The target is a DUF659 domain-containing protein from Aphidinae, possibly a single domain of it.

Target sequence: MIHVTCLAHGMHRIAEEIRRHFPNVDKLISRVKQVFLKAPSRTILFKTEAPVIPLPPEPILTRWGTWLQAASYYCQYFKEIYKVLQLLDSNDAVSIREAKIIVTDRSVEMKT

Starting nanobody, numbered sequentially along the chain: QVQLQESGGGLVQAGGSLRLSCAASRSLDSLVLSNWYRQPPGMQRELVATITSYGELYYADSVKGRFTISRDRARNTVYLQMNSLKPEDTGVYYCNAYFRDYERGIIKGYWGQGTQVTVSS

The predicted pose of the binder on its target:
């Protein structure tokens, strides 16, 4: 049915428009992925230092569902992500330095 | 500041064994986790094994059942026992460890200089 196709297309458009207004969330997702998910030893460190929260999600698709899931995770667990990032030394990797800059941004912090 | 010094590398025939050591310049009491990485010729550095302060272990699939990571707190040393070595295990092996720095309130990672392991056919 045409309306089913239009709904799926519309939901994608809505998510992209929301995402465009929150570019810091995309940066946060990307940088935390580089710090904790693309570095196996830091994945283990995350589990050690924040054992009660799940690992950050990796958005698989650019569709609204996976982005909204990731944004929801960071809204829910922002304080824990901030704490673990602040434990890391910015001099150990560029990804750490960039992630720490993003989590101190007031626009991202206010979303929690 | 922590210095890590690897030793125990060398030339060994396939099927042989080596034990790598990583001596730390300070007590392991503040150790959060330690790792062994390796860099095969012409390839990127890859994680081989991890031991956490609680004794939890991780091994890459390619070394499970053959390699064992351990530590000796009295000697401030982390070990990698490598058995049933294969030519594919050839590379530079690096010790990496994260220590809690209570004065700075951070966890800092340190690297050794590496030790060469060569496994001949």
């Amino acid at each position: 049915m045409i309306h089913v196709t239009c709904l799926a297309h519309g939901m994608h458009r809505i998510a992209e428009e929301i995402r465009r207004h929150f570019p810091n969330v995309d940066k946060l997702i990307s940088r935390v992925k580089q710090v904790f998910l693309k570095a196996p030893s830091r994945t283990i460190l995350f589990k050690t230092e924040a054992p009660v929260i799940p690992l950050p999600p990796e958005p698989i698709l650019t569709r609204w569902g996976t982005w909204l899931q990731a944004a929801s995770y960071y809204c829910q667990y922002f304080k824990e992500i901030y704490k673990v990032l602040q434990l890391l030394d910015s001099n150990d990797a560029v990804s750490i330095r960039e992630a720490k800059i993003i989590v101190t941004d007031r626009s991202v912090e206010m979303k929690t | 500041q922590v210095q890590l010094q690897e030793s125990g590398g060398g030339l060994v025939q396939a099927g042989g064994s080596l034990r790598l050591s990583c001596a730390a310049s300070r007590s392991l009491d503040s150790l959060v986790l330690s790792n062994w990485y390796r860099q095969p010729p012409g390839m990127q550095r890859e994680l081989v094994a991890t031991i956490t302060s609680y004794g939890e272990l991780y091994y890459a699939d390619s070394v499970k059942g053959r390699f064992t990571i351990s530590r000796d707190r009295a000697r401030n040393t982390v070990y990698l026992q490598m058995n049933s070595l294969k030519p594919e295990d050839t590379g530079v092996y690096y010790c990496n460890a994260y220590f809690r720095d209570y004065e700075r309130g951070i966890i800092k990672g340190y690297w050794g200089q590496g030790t060469q392991v060569t496994v001949s056919s």

All structures and effects on binding described here are computed predictions, and none has been measured.

The first mutant carries T52I in the binder's CDR2, where threonine only grazes the target's I44 and T48. By the model, it is less likely to bind than the starting design, and T52 stays. No reliable binding position emerges, so there are no new contacts to inspect. The site may prefer a smaller or more polar side chain.

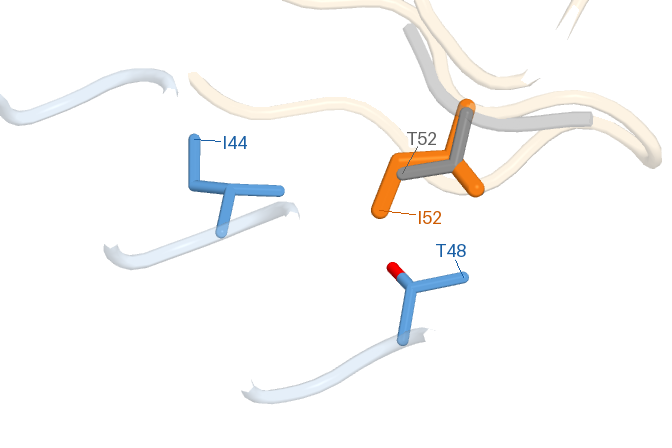
T52I near the target's I44 and T48, with the old side chain in gray, the new one in orange and target residues in blue. In every panel, a dashed line is a polar contact in that particular model; only those that persist from model to model count as bonds in the text.

S53K and E56K together replace CDR2 residues that make no lasting contact with the target. The model finds this mutant more likely to bind, and it becomes the best design so far. K53 rests against the target's T48 and forms a salt bridge with E49, while K56 stays out of contact. A long, positive side chain reaching an acidic helix residue is the likeliest explanation, although the charge reversal at position 56 could contribute.

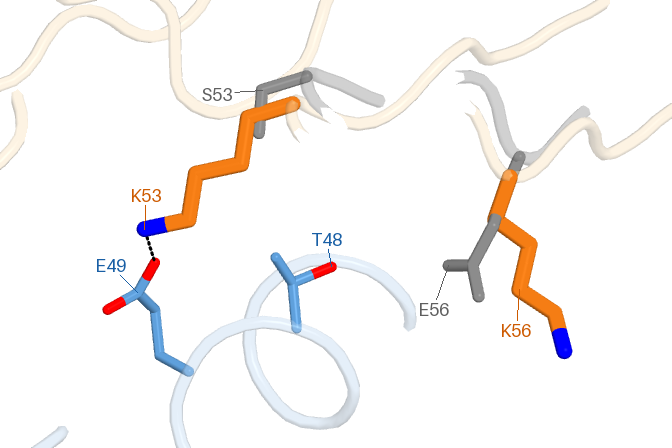
S53K and E56K, with the target's T48 and E49.

K53Y exchanges that lysine, which touches the target's T48 and E49, for tyrosine. The predicted chance of binding falls, so K53 is kept. Y53 finds no stable partner, and the neighboring binder residue Y54 loses its contact with T48. An uncharged ring cannot form the salt bridge, which suggests that this position benefits from positive charge as well as reach.

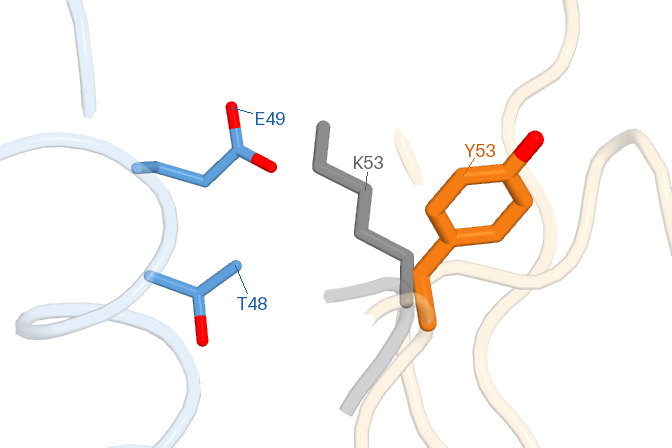
K53Y beside the target's T48 and E49.

The next mutant combines L33Q in CDR1 with K56R in CDR2. The leucine lies against the target's L45, and the lysine has no regular partner. Binding becomes more likely by the model, and both substitutions enter the best design so far. Q33 packs against the target's I44 and L45 and hydrogen bonds to the backbone of S41 and L45. Nearby, the binder's L47 and Y98 settle against S41, with Y98 adding a hydrogen bond. Glutamine plausibly suits this spot because its carbon stem can meet hydrophobic side chains while its amide meets the backbone. R56 makes no steady contact, but this mutant cannot separate the two substitutions.

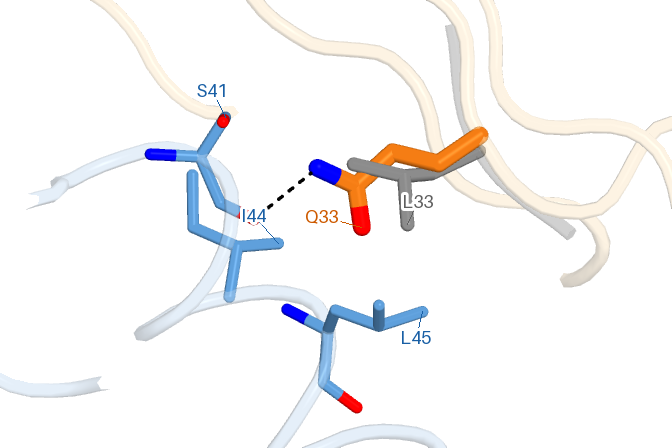
L33Q with the target's S41, I44 and L45.

In CDR3, G105Y puts a large ring in place of a glycine that just brushes the target's Q86 and L87. The modelled likelihood of binding is about the same, and glycine is retained. Y105 is equally peripheral, so the added bulk seems to find neither a surface to cover nor an obstacle.

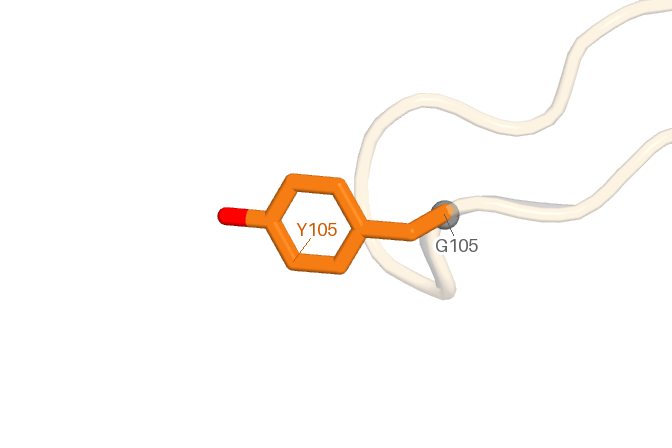
G105Y, with no target residue near enough to be drawn.

Q33M and Y58W alter the glutamine that contacts the target's S41, I44 and L45, and a CDR2 tyrosine that leans on I44. This mutant is far less likely to bind, by the model, and is set aside. M33 touches the target's S41 and L45 without the backbone hydrogen bonds, W58 covers P40 and I44, and the binder's Y98 lets go of S41 and L45. The lost polar contacts may be responsible, or the larger tryptophan may disturb the fit.

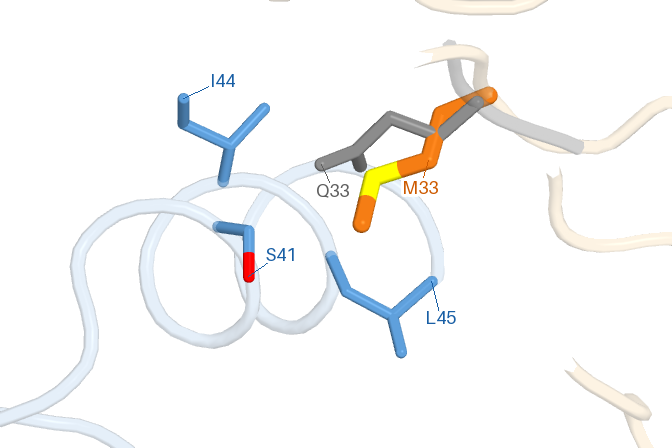
Q33M with the target's S41, I44 and L45.

I107E and K108N change adjacent CDR3 residues. I107 packs against the target's E49 and L87 and pairs backbone to backbone with L87 and D89, while K108 forms salt bridges with D89 and D92. The model makes binding much less likely, and neither substitution is kept. The nanobody docks differently, with E107 against the target's A39 and P40 and hydrogen bonded to S41, and N108 without a partner. Losing a hydrophobic anchor and a positive charge together, while bringing an acid to an acidic surface, probably undermines the original arrangement.

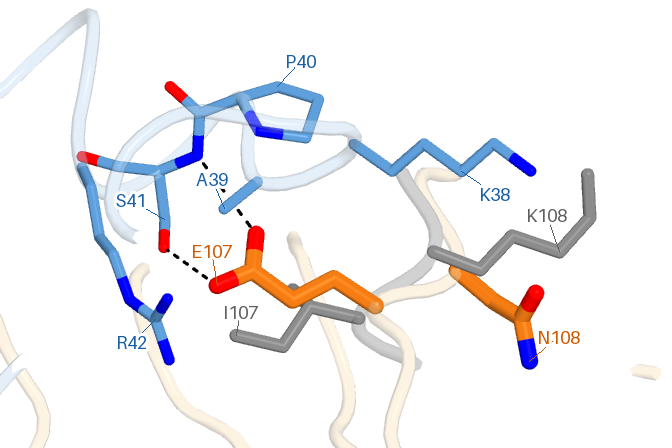
I107E and K108N, with the old binder laid onto the new pose and the target's K38, A39, P40, S41 and R42 drawn.

Q33L alone restores the starting leucine, removing the amide that bonds to the target's backbone at S41 and L45. With R56 still present, the mutant is predicted to be less likely to bind, so Q33 remains. L33 touches only the target's L45, and the binder's L47 and Y98 no longer pack against S41, though its R104 gains a salt bridge to D89. This comparison isolates position 33 and supports the idea that glutamine's hydrogen bonds matter.

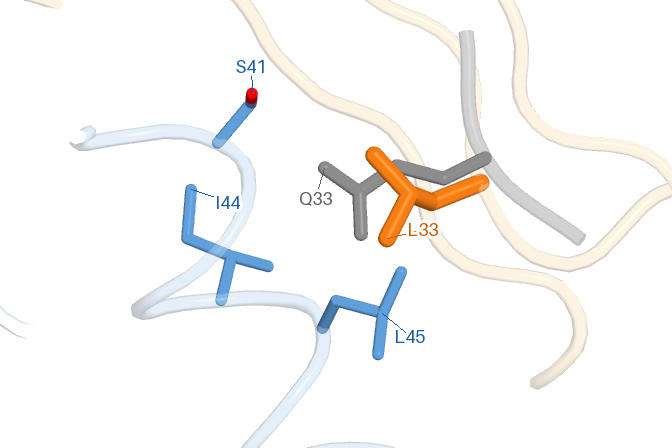
Q33L with the target's S41, I44 and L45.

R100V and I107L replace the CDR3 arginine that pairs with the target's E49 and the isoleucine that sits on E49 and L87. The modelled chance of binding drops sharply, and both original residues stay. V100 has no lasting contact. L107 packs against the target's L45 and L87 and keeps the backbone bond to L87, but loses the one to D89. The binder's Y98 also comes away from S41 and L45. Removing the salt bridge is a plausible cause, but the altered shape at position 107 could matter as much.

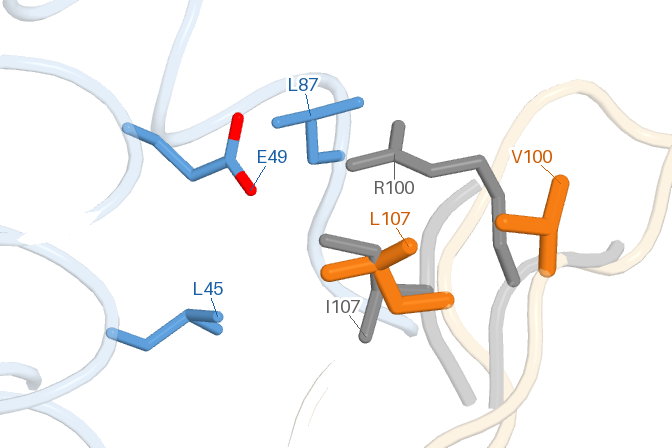
I107L and R100V, with the target's L45, E49 and L87.

Another CDR3 pair is Y98D with R104F. The tyrosine hydrogen bonds to the target's S41 and packs against S41 and L45, whereas the arginine here only skims D89. By the model, the mutant is far less likely to bind, and it is dropped. Neither new residue holds a contact, and the nanobody shifts, separating its Q33 from the target's I44, its I107 from E49 and its K108 from D92. A short, charged aspartate is a poor stand-in for a ring lying on leucine, so Y98D is the stronger suspect, though it is not tested alone.

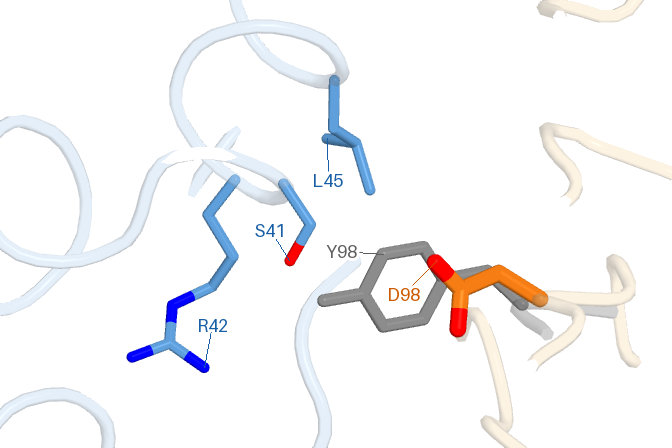
Y98D with the target's S41, R42 and L45.

T52L is paired with I107L, changing the threonine at the edge of the target's I44 and T48 and the isoleucine on E49 and L87. Here too the model rates binding much less likely, and the best design so far is unchanged. L52 now packs against the target's I44, while L107 keeps E49 and the backbone bond to L87 but loses its packing on L87 and its bond to D89. The binder's R104 gains a salt bridge, but K53 loses its own, Q33 loses its bond to the target's L45, and L47 leaves S41. Either leucine might be nudging its neighbors out of place.

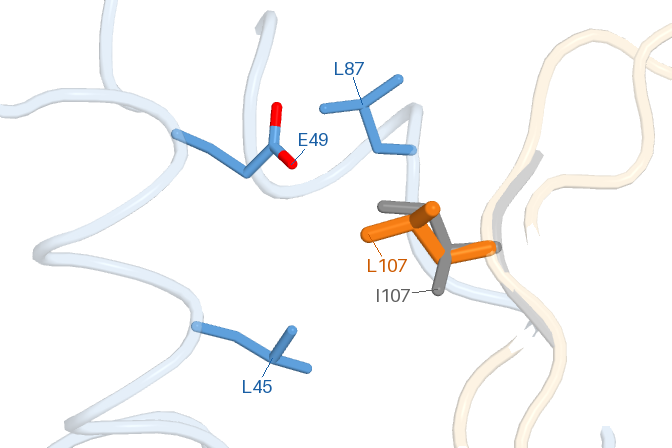
I107L with the target's L45, E49 and L87.

D29S and Q33L both fall in CDR1, where the aspartate has no steady partner and the glutamine grips the target's helix at S41, I44 and L45. The model judges this mutant less likely to bind, and it is not carried forward. S29 remains out of contact, L33 touches only the target's L45, and the binder's L47 and Y98 release S41. The result resembles Q33L alone, so losing glutamine is probably enough to explain it.

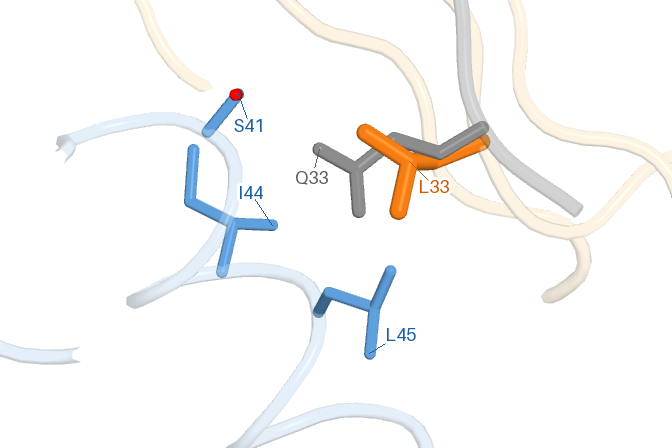
Q33L with the target's S41, I44 and L45.

G109E adds an acidic side chain to a CDR3 glycine whose backbone hydrogen bonds to the target's D92. The mutant is more likely to bind, by the model, and becomes the best design so far. E109 keeps that bond and packs against D92, despite bringing like charges close together. The binder's R104 gains a salt bridge to D89, while Y98 loses its packing on S41. Extra contact surface or a stiffer loop might outweigh the repulsion, but the contacts do not clearly explain the gain.

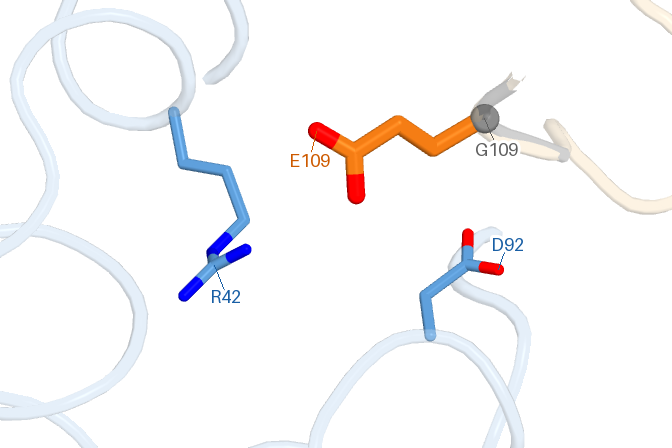
G109E with the target's R42 and D92.

R104N removes the arginine now paired with the target's D89. The predicted likelihood of binding hardly changes, and R104 stays. N104 makes no lasting contact, but the binder's Y98 returns to pack against S41, and I107 gains contact with L45 and a backbone bond to D89. These adjustments may compensate, or the salt bridge may simply contribute little.

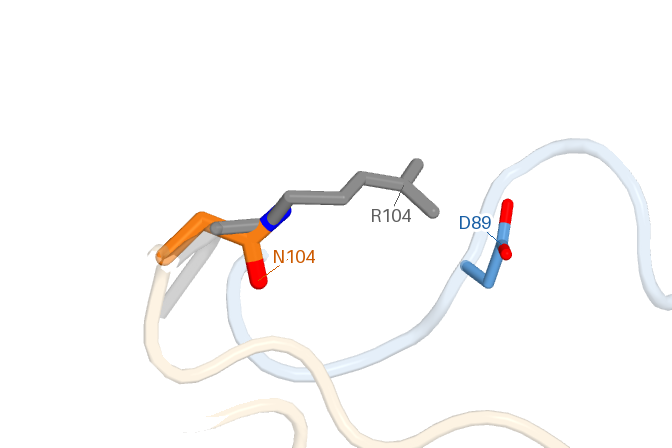
R104N beside the target's D89.

Q33L and K53Y together remove the glutamine bonded to the target's backbone and the lysine that meets T48 and E49. Binding is far less likely in the model, and both are rejected. L33 packs against the target's I44 and L45 without hydrogen bonds, Y53 has no partner, and the binder's Y54 leaves T48. Although Y98 now touches the target's R42 and E109 forms a salt bridge with it, these gains apparently cannot offset two substitutions that are each unfavorable alone.

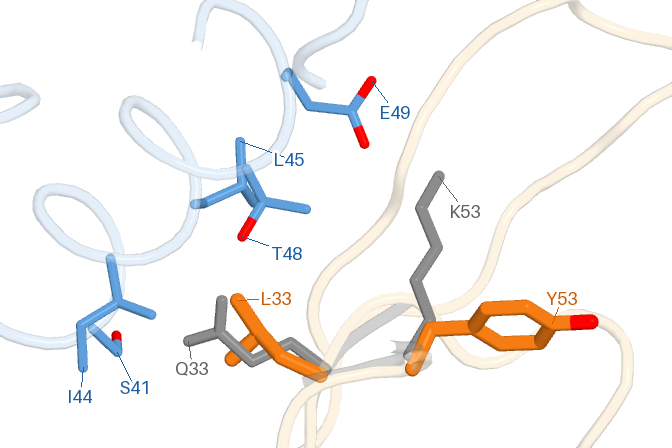
Q33L and K53Y, with the target's S41, I44, L45, T48 and E49.

Q33L appears next with F99W, replacing the glutamine on the target's S41, I44 and L45 and a CDR3 phenylalanine with no steady contact. The model again gives a lower chance of binding, and neither is adopted. W99 stays off the target, and L33 preserves the packing on I44 and L45. The backbone hydrogen bonds are the evident loss, suggesting that packing alone cannot replace them, though an indirect effect of W99 remains possible.

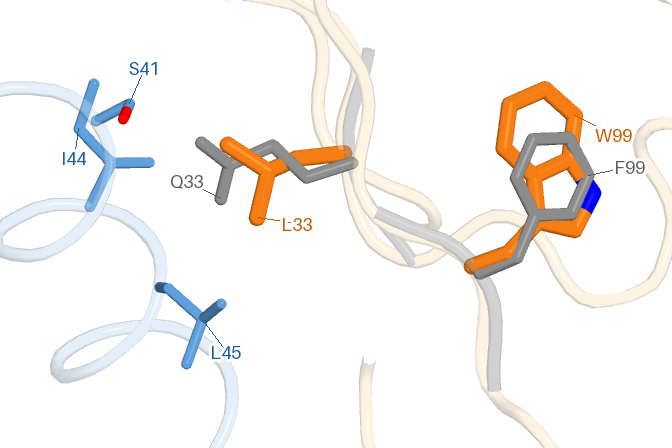
Q33L with the target's S41, I44 and L45.

I106W enlarges a CDR3 residue that lies against the target's L87 and D89. This mutant is modelled as less likely to bind, so isoleucine is kept. W106 touches D89 but loses L87, and the binder's R104 gives up its salt bridge as Y98 picks up a contact with R42. The broad ring probably fits against the target's leucine less well than a compact, branched side chain does.

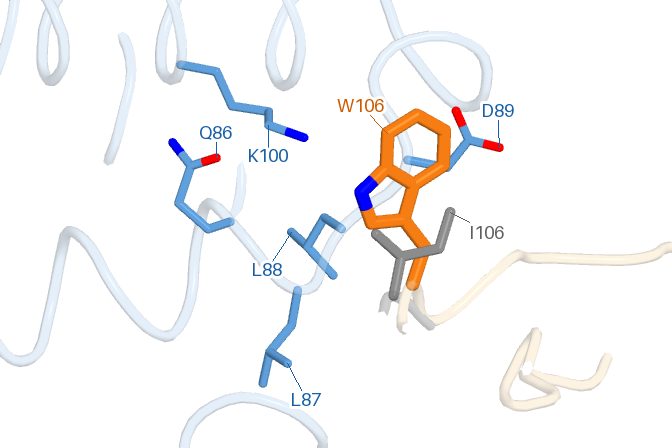
I106W with the target's Q86, L87, L88, D89 and K100.

T52H places an imidazole ring where threonine lightly touches the target's I44 and T48. By the model, binding becomes much less likely, and T52 is retained. H52 packs against T48, and the binder's R56 hydrogen bonds to that same residue, but K53 loses its salt bridge to the target's E49 and I107 loses its packing there. Isoleucine, leucine and histidine are all larger than threonine, so crowding is a reasonable common explanation, with the caveat that leucine is never tested alone.

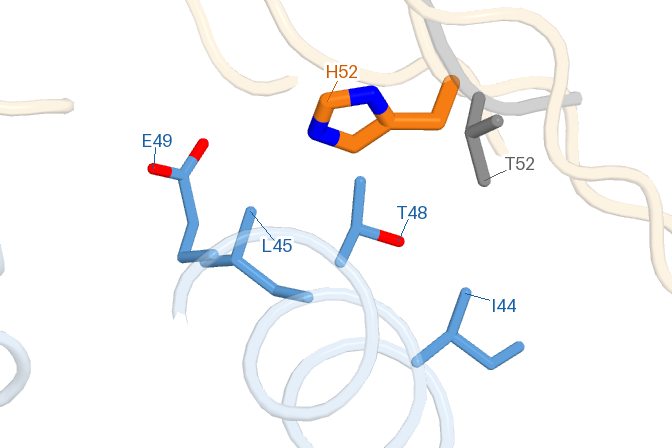
T52H with the target's I44, L45, T48 and E49.

V32P changes a CDR1 valine on the fringe of the target's L45 and E49. The predicted chance of binding goes down, and valine stays. P32 is just as marginal, so the contacts offer no explanation. Proline might constrain the backbone next to the binder's Q33.

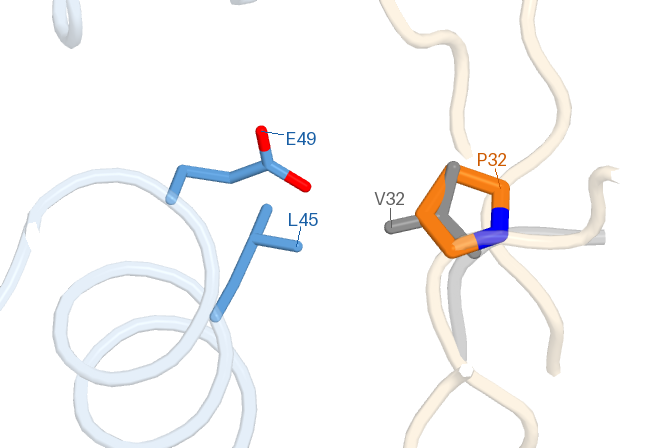
V32P near the target's L45 and E49.

The best design overall carries L33Q, S53K, E56R (by way of lysine) and G109E. By the model, it is far more likely to bind than the starting nanobody, and its interface is predicted with confidence.

Final sequence: QVQLQESGGGLVQAGGSLRLSCAASRSLDSLVQSNWYRQPPGMQRELVATITKYGRLYYADSVKGRFTISRDRARNTVYLQMNSLKPEDTGVYYCNAYFRDYERGIIKEYWGQGTQVTVSS

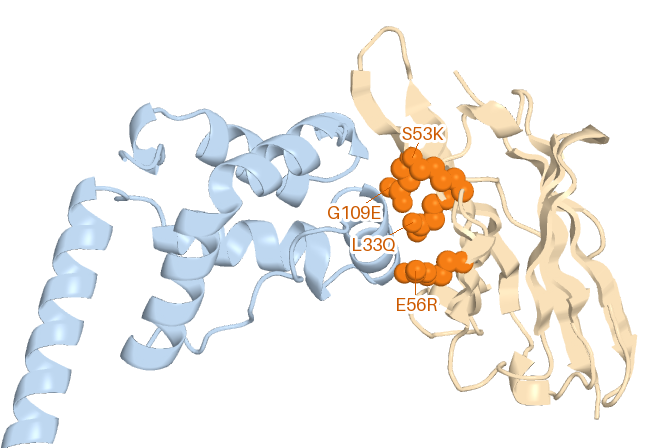
The final complex, with the target in pale blue, the binder in pale orange and side chains that differ from the start as orange spheres.

The predictions favor a binder that covers the target's helix from P40 to E49 and also holds the stretch from L87 to D92. On the helix, they favor glutamine at binder position 33, which combines packing with backbone hydrogen bonds, and tyrosine at 98, which meets the target's S41 and L45. The binder's Y37, L47, T50, Y54 and Y58 complete this face, though none is varied alone. The target's E49 appears to want long, positive partners, supplied by the binder's K53 and R100.

Around the target's L87, D89 and D92, the predictions favor isoleucines at binder positions 106 and 107, backbone pairing through 107, and lysine at 108, although the evidence for 107 and 108 comes from double mutants. Glutamate is preferred to glycine at 109 for unclear reasons, while 104 tolerates asparagine and 105 tolerates tyrosine. The predictions argue against larger side chains at 52, leucine at 33, tyrosine at 53, tryptophan at 106 and proline at 32, and more tentatively against acids at 98 or 107. Across these mutants, a new contact is seldom worth displacing the hydrogen bonds and charge pairs around it.